A Minibinder for Ribosomal RNA Small Subunit Methyltransferase D

The target is ribosomal RNA small subunit methyltransferase D from Syntrophus. Its binding site consists of helical surfaces, the adjoining loops and part of a strand, and it mixes nonpolar side chains with charged ones. The binder is an 89-residue miniprotein. All structures and outcomes described here come from computation, and none from experiment.

Target sequence: MRIIGGRAKGRRIAVPPGYTVRPTSDRIKEALFNILGPLEGQTFLDLYAGTGSVGLEALSRGARQVVFVERIPSLVAALKRNLEVFGFSGGYEIIASDIGPAFSRMVEKGLQFDVIFADPPYRKGQIARTVDLLNFHVSLLAPGGVAILQRAREEPLVIEGDQGMTLVDERKYGDTLLSFMRHSEN

Starting binder sequence: GKTVEEVFEEALPIARKIIKEMKAEGKQREDIIVTVGKNIRKAIRPLTDREVAQVFIKLMKAFSDPETRYILAKSGAFILINRAYAAQQ

A model of the two together, with the target as the first chain:
């Protein structure tokens, strides 16, 4: 894995021993950031950060603030090391917890994000849980903000009509989907 | 319209059932908070923000368990945050 664009372009992202990099990860990341365009001045949330591939890309492309949420200690350690090695001395925060407590903390702090990205682990119920938390905490979306969910094609996505979020676009990359959601009044 | 008392009486059995069942299933408090909020949202829809706050105060007072009171307080607070957010959009 490596940074594709921005000031850290070409830098390699270190991973913990035994961490498996999916073959399409860099392709999907490139497609995502081509769609998002310039990030200068924007705030970005990486909900299942892992080693930080997506959030680090956002920082490299000029995001004003990136918040990383990751609960697995070895992944948090790798993320911290990657941030240090890349020379990012500010403009980020790491929340080392499950997304449930993380959502509550971020809302209570009054945080808002122009872009929210989620790549939940491939386990039964994780897509639904992520969507429920995001819908209930929709105030985390800054005005005009977008939430993006990476999911396997076979994982169903259900967005209930009065939950505050609307699916506005979906892109297919082999067996992976990027689902784009906005507040329903945007 | 419905009064605070009428909405409280409608919401109380919903909240009691959800909290009891999800605690028995070992669900995290944050998931219970969301589920309570989702299932009460329709009943509180016609109320003002002040009236919504009053309903959740009544719900909290209906339980002595501190964890249950915490769940209800947070569910109400996040609902009010969402309503303020929606009004600004």
């Amino acid at each position: 894995m490596r940074i594709i664009g921005g000031r850290a372009k070409g830098r390699r992202i270190a991973v913990p021993p035994g961490y498996t990099v999916r073959p399409t990860s860099d392709r999907i990341k490139e497609a995502l950031f081509n769609i998002l365009g310039p990030l200068e001045g924007q705030t970005f949330l990486d909900l299942y950060a892992g080693t930080g591939s997506v959030g680090l890309e956002a920082l490299s492309r000029g995001a004003r603030q990136v918040v990383f949420v990751e609960r697995i200690p070895s992944l948090v350690a790798a993320l911290k090391r990657n941030l240090e090695v890349f020379g990012f001395s500010g403009g980020y925060e790491i929340i080392a917890s499950d997304i449930g407590p993380a959502f509550s903390r971020m809302v209570e702090k009054g945080l808002q994000f122009d872009v929210i990205f989620a790549d939940p682990p491939y386990r039964k119920g994780q897509i639904a849980r992520t969507v429920d938390l995001l819908n209930f905490h929709v105030s985390l979306l800054a005005p005009g903000g977008v939430a993006i969910l990476q999911r396997a094609r076979e994982e169903p996505l259900v967005i209930e009509g009065d939950q505050g979020m609307t699916l506005v676009d979906e892109r297919k990359y082999g067996d992976t989907l990027l689902s784009f959601m906005r507040h329903s009044e945007n | 319209g419905k009064t605070v008392e009428e909405v409280f009486e409608e919401a109380l059995p919903i909240a009691r059932k959800i909290i009891k069942e999800m605690k028995a299933e070992g669900k995290q408090r944050e998931d219970i908070i969301v589920t309570v909020g989702k299932n009460i949202r329709k009943a509180i829809r016609p109320l003002t923000d002040r009236e919504v706050a009053q309903v959740f105060i009544k719900l909290m007072k209906a339980f002595s368990d501190p964890e249950t009171r915490y769940i209800l307080a947070k569910s109400g607070a996040f609902i009010l945050i969402n309503r303020a957010y929606a009004a600004q959009q």

The binder meets the site with its second and fourth helices. Its Ile33, Val34, Phe78 and Ile79 gather around target Phe136, and its Tyr85 lies against the loop that follows. Binder Asp31, Lys38, Arg45 and Lys74 form salt bridges with target Arg129, Asp132, Asp162 and Glu108, respectively. Each step makes one replacement in the best design so far, called the reference, and is judged against it.

The first step is Arg41→Tyr, in the binder's second helix, and predicted binding improves. The arginine only grazes target Phe136, Asp162 and Gln163, and the tyrosine only grazes the latter two, while binder Ile33 loses its packing on Phe136. These contacts do not explain the gain. The variant becomes the reference.

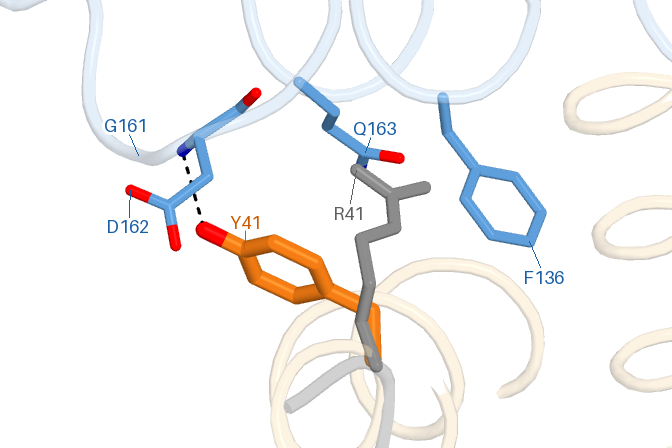
Arg41→Tyr beside target Phe136, Asp162 and Gln163, with the old side chain in gray, the new one in orange and target residues in blue. Here and below, any dashes link polar atoms that lie close in one sampled model; the text goes by what most predictions agree on, which may be fewer bonds.

In the Lys74→Gln variant, computed recognition of the target is poorer than in the reference. On the fourth helix, the salt bridge to target Glu108 gives way to a neutral hydrogen bond. The loss of charge attraction is the likely cost, and renewed packing of binder Ile33 on Phe136 does not make up for it. Lys74 stays.

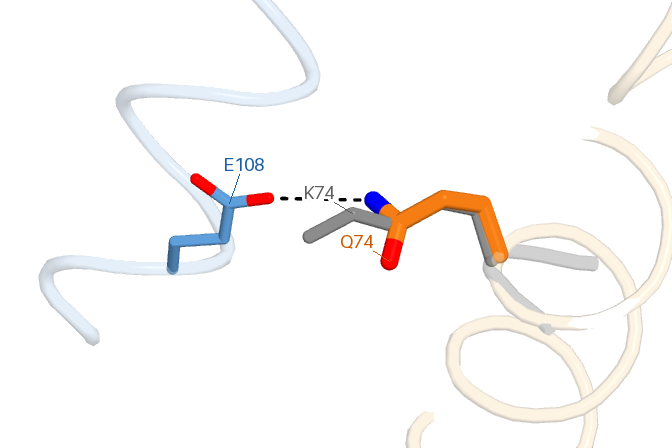
Lys74→Gln beside target Glu108.

Consider Glu30→Asp, which is expected to leave binding about the same. Both acidic side chains rest on target Gly100 and Pro101 from the second helix, and the shorter aspartate adds a hydrogen bond to Ser104. A surface hydrogen bond competes with water, which may be why it brings no net benefit. The reference keeps Glu30.

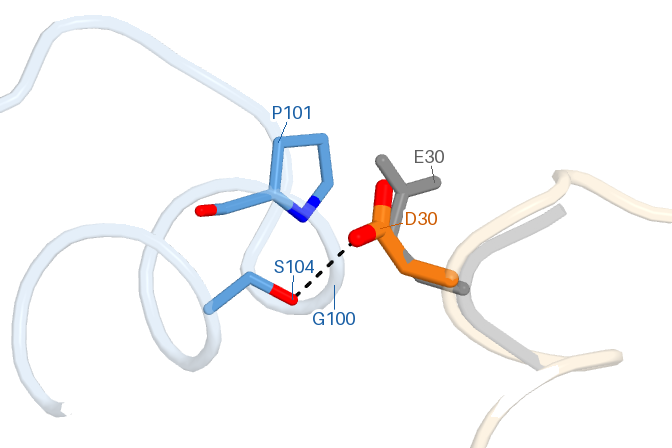
Glu30→Asp beside target Gly100, Pro101 and Ser104.

Under Tyr41→His, predicted binding is preserved. Where tyrosine brushes the target loop, histidine packs on Gln163 and forms a hydrogen bond with it, and binder Ile33 returns to Phe136. The closer contact yields no advantage, so Tyr41 remains.

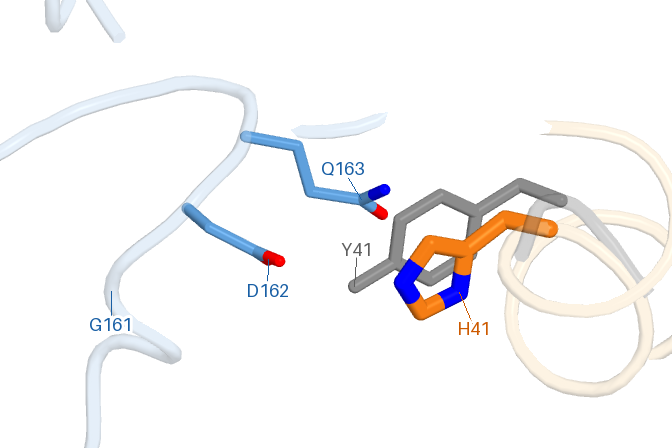
Tyr41→His beside target Gly161, Asp162 and Gln163.

With Tyr85→Arg, modelled recognition is far poorer than in the reference. From the fourth helix, the tyrosine packs against target Val138, Ser139, Leu141 and His183 and hydrogen-bonds to the Leu141 backbone. Arginine retains only Ser139, packing on it and bonding to its backbone. A flexible, charged chain is probably a poor substitute for a rigid ring on this partly nonpolar surface. A new hydrogen bond from binder Asn82 to the Phe136 backbone does not rescue the variant, and Tyr85 is kept.

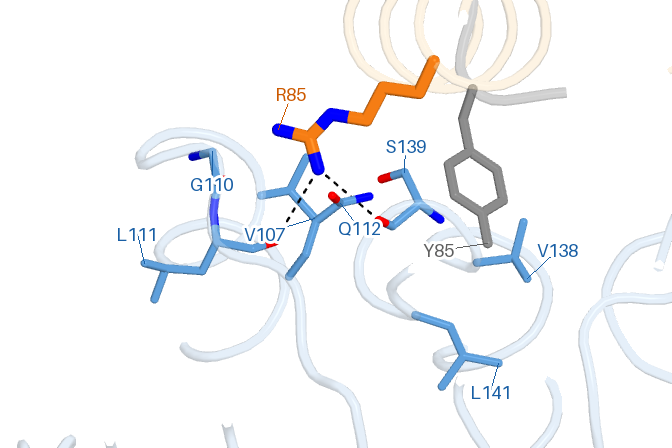
Tyr85→Arg with target residues including Val138, Ser139 and Leu141.

Now take Val34→Ile, which is predicted to worsen binding. Valine, in the second helix, packs on target Asp132 and Phe136. Isoleucine keeps these contacts and also reaches Leu133, so a simple loss of contact cannot be the cause. The extra carbon may crowd a space that valine already fills. Val34 stays.

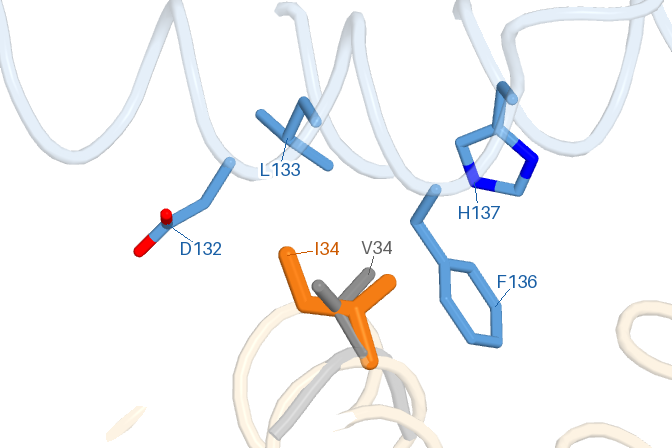
Val34→Ile beside target Asp132, Leu133 and Phe136.

Computed binding under Lys42→Ala is impaired. This lysine of the second helix makes only glancing contact with target Asp162, and alanine makes no lasting contact, although binder Ile33 again settles on Phe136. Opposite charges attract even without a close salt bridge, so the lysine may contribute from a distance. It is retained.

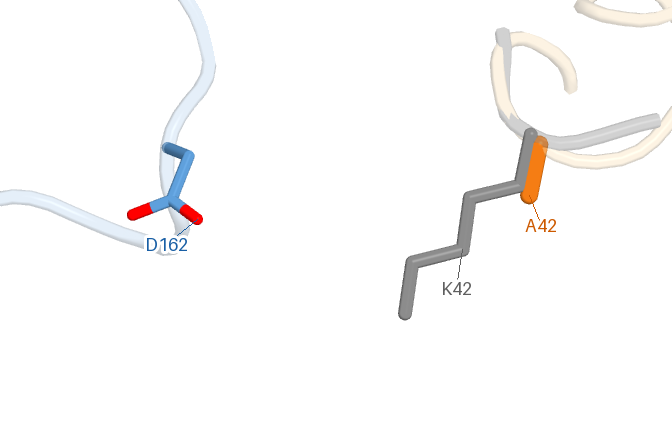
Lys42→Ala near target Asp162.

In the Lys38→Ser variant, predicted recognition is about equal to that of the reference. The salt bridge from the second helix to target Asp132 disappears, and serine merely skims Phe136. Meanwhile binder Asn82 gains its hydrogen bond to the Phe136 backbone. Either the bridge is worth little or other adjustments offset its loss. With nothing gained, Lys38 remains.

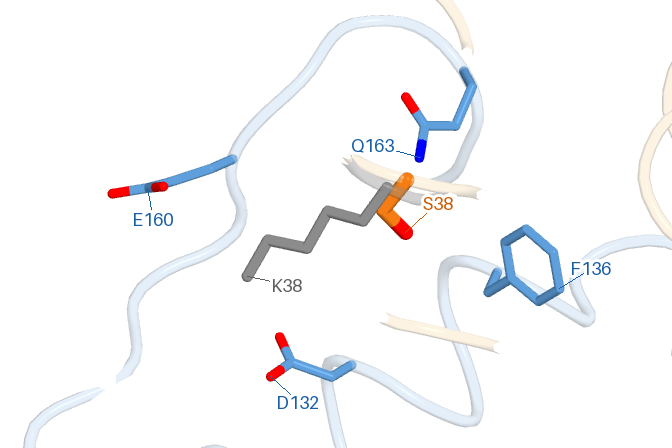
Lys38→Ser near target Asp132, Phe136, Glu160 and Gln163.

Consider Ile79→Phe, which greatly worsens modelled binding. Isoleucine packs on target Phe136 from the fourth helix, whereas the larger phenylalanine finds no stable contact with the target. The neighbors shift too: binder Phe78 loses its packing on Glu108, while Ile33 and Asn82 gain their contacts with Phe136. The ring seemingly cannot fit where the branched side chain sits and disturbs the surrounding packing. Ile79 is kept.

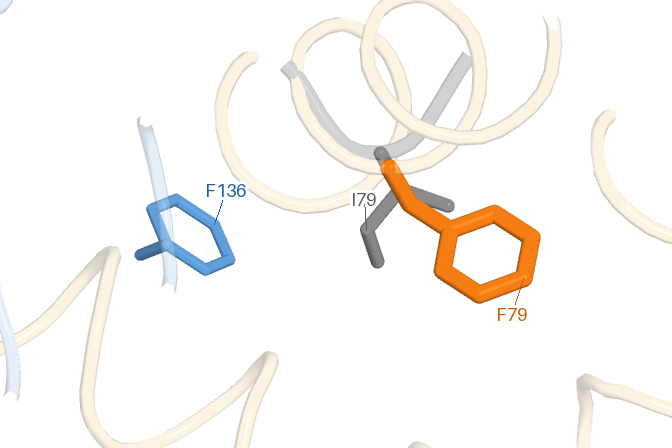
Ile79→Phe near target Phe136.

Under Asn82→Met, predicted binding is severely impaired. Asparagine, on the fourth helix, lightly touches target Asn135, Phe136, Val138 and Gln163. The methionine variant cannot be placed on the target with confidence, so its contacts are unknown. One possibility is that a longer, nonpolar side chain is unsuited to a spot so close to the target's polar backbone. Asn82 stays.

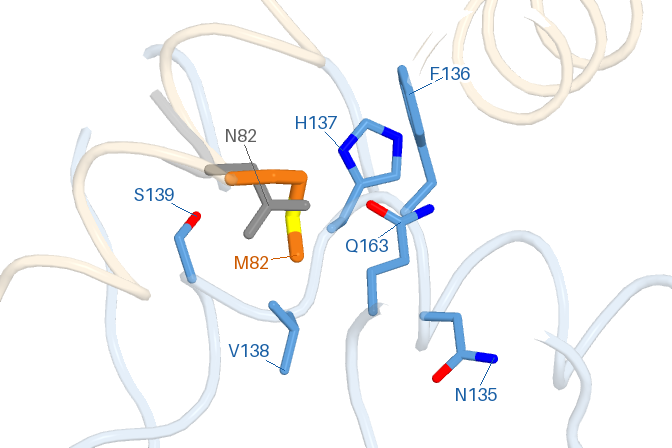
Asn82→Met, laid onto the earlier design's pose, near target Asn135, Phe136, Val138 and Gln163.

In the Ser75→Val variant, computed recognition is improved over the reference. Both side chains make only faint contact with target Phe136 from the fourth helix, but with valine, binder Ile33 packs on Phe136 and Asn82 hydrogen-bonds to its backbone. A small nonpolar group may suit the edge of this hydrophobic cluster better than a hydroxyl. The same neighboring contacts appear in poorer variants, however, so they cannot alone explain the gain. This design, carrying Tyr41 and Val75, becomes the reference.

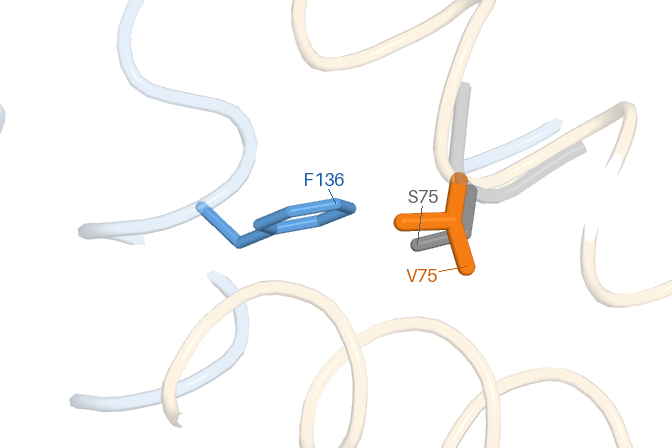
Ser75→Val beside target Phe136.

Take Gln28→Arg, which is expected to weaken binding. Glutamine, in the loop before the second helix, brushes target Asp98, Pro101 and Arg129. Arginine packs on Asp98 and forms a salt bridge with it, but also brings its positive charge close to Arg129. Repulsion plausibly outweighs the new attraction, a reminder that a charge responds to all its neighbors. Gln28 is retained.

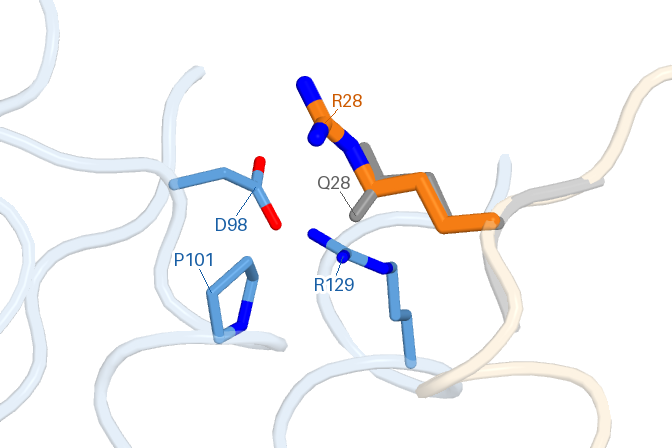
Gln28→Arg beside target Asp98, Pro101 and Arg129.

Predicted binding under Lys38→Gln is impaired. Glutamine gives up the salt bridge to target Asp132 and only grazes Asp132, Asn135 and Phe136, while binder Ile33 slips off Phe136. Serine also gives up the bridge, yet is tolerated in the earlier reference, so the missing charge is unlikely to be the whole explanation. The disturbed packing or the different background may matter. Lys38 stays.

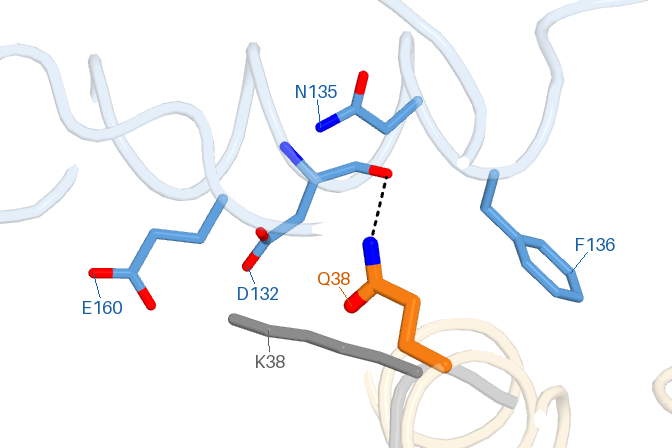
Lys38→Gln near target Asp132, Asn135, Phe136 and Glu160.

With Phe78→Tyr, modelled recognition roughly matches that of the reference. The phenylalanine, on the fourth helix, packs against target Ser104, Val107, Glu108, Phe136 and His137. Tyrosine preserves most of this packing and adds hydrogen bonds to Ser104 and Glu108. These may only repay the cost of stripping water from its hydroxyl, which suggests that the shared ring does the main work. Phe78 is kept.

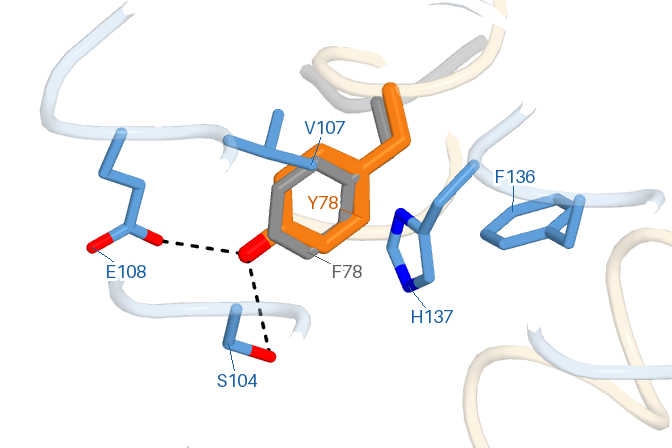
Phe78→Tyr among target Ser104, Val107, Glu108, Phe136 and His137.

Consider Tyr41→Asn, which is predicted to leave binding essentially unchanged. In the present reference, tyrosine hydrogen-bonds to target Asp162 and packs on Asp162 and Gln163, whereas asparagine holds no consistent contact. Since histidine and asparagine each match tyrosine, the original gain at this position may owe more to removing arginine than to any bond tyrosine makes. Tyr41 remains.

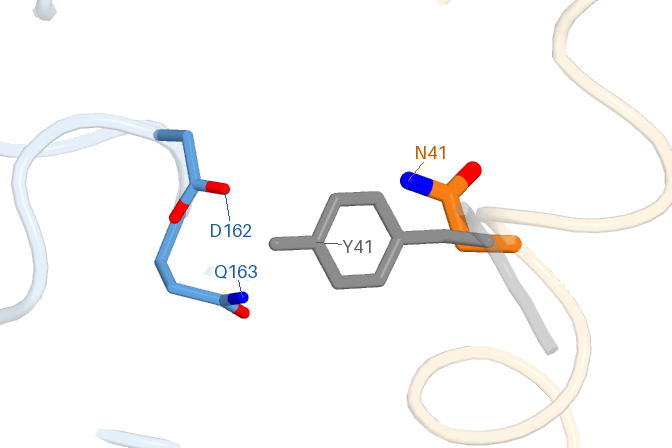
Tyr41→Asn near target Asp162 and Gln163.

The best design overall carries Arg41→Tyr and Ser75→Val. Its interface is modelled with confidence, and its predicted binding is far better than that of the starting design.

Final binder sequence: GKTVEEVFEEALPIARKIIKEMKAEGKQREDIIVTVGKNIYKAIRPLTDREVAQVFIKLMKAFSDPETRYILAKVGAFILINRAYAAQQ

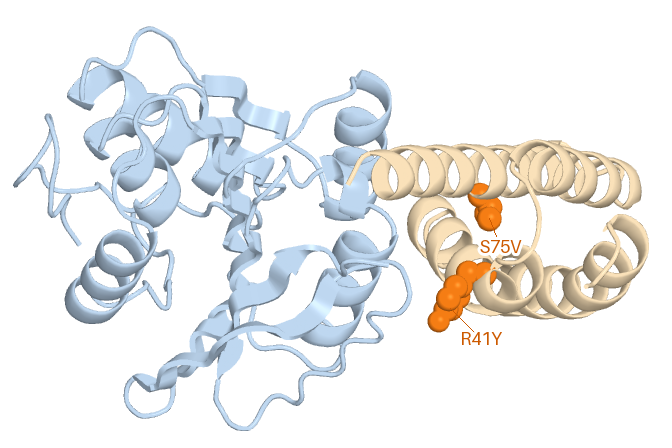
The whole final complex, with the target in pale blue, the binder in pale orange and the side chains that differ from the start as orange spheres.

For this target, the predictions favor a closely fitted nonpolar cluster around its Phe136. On the binder, that means valine at 34 and 75, an aromatic ring at 78, and isoleucine at 79, even though Ile79 no longer packs directly on Phe136 in the final model. They favor Tyr85 against the surface around target Leu141, the small polar Asn82 beside the Phe136 backbone, and lysines at 74 and 42 facing target Glu108 and Asp162. Binder position 41 accepts tyrosine, histidine or asparagine, position 30 accepts either acid, and position 38 tolerates serine in place of lysine, though not glutamine. The predictions disfavor extra bulk at 34 and 79, methionine at 82, arginine at 41 or 85, and a positive charge at 28, close to target Arg129.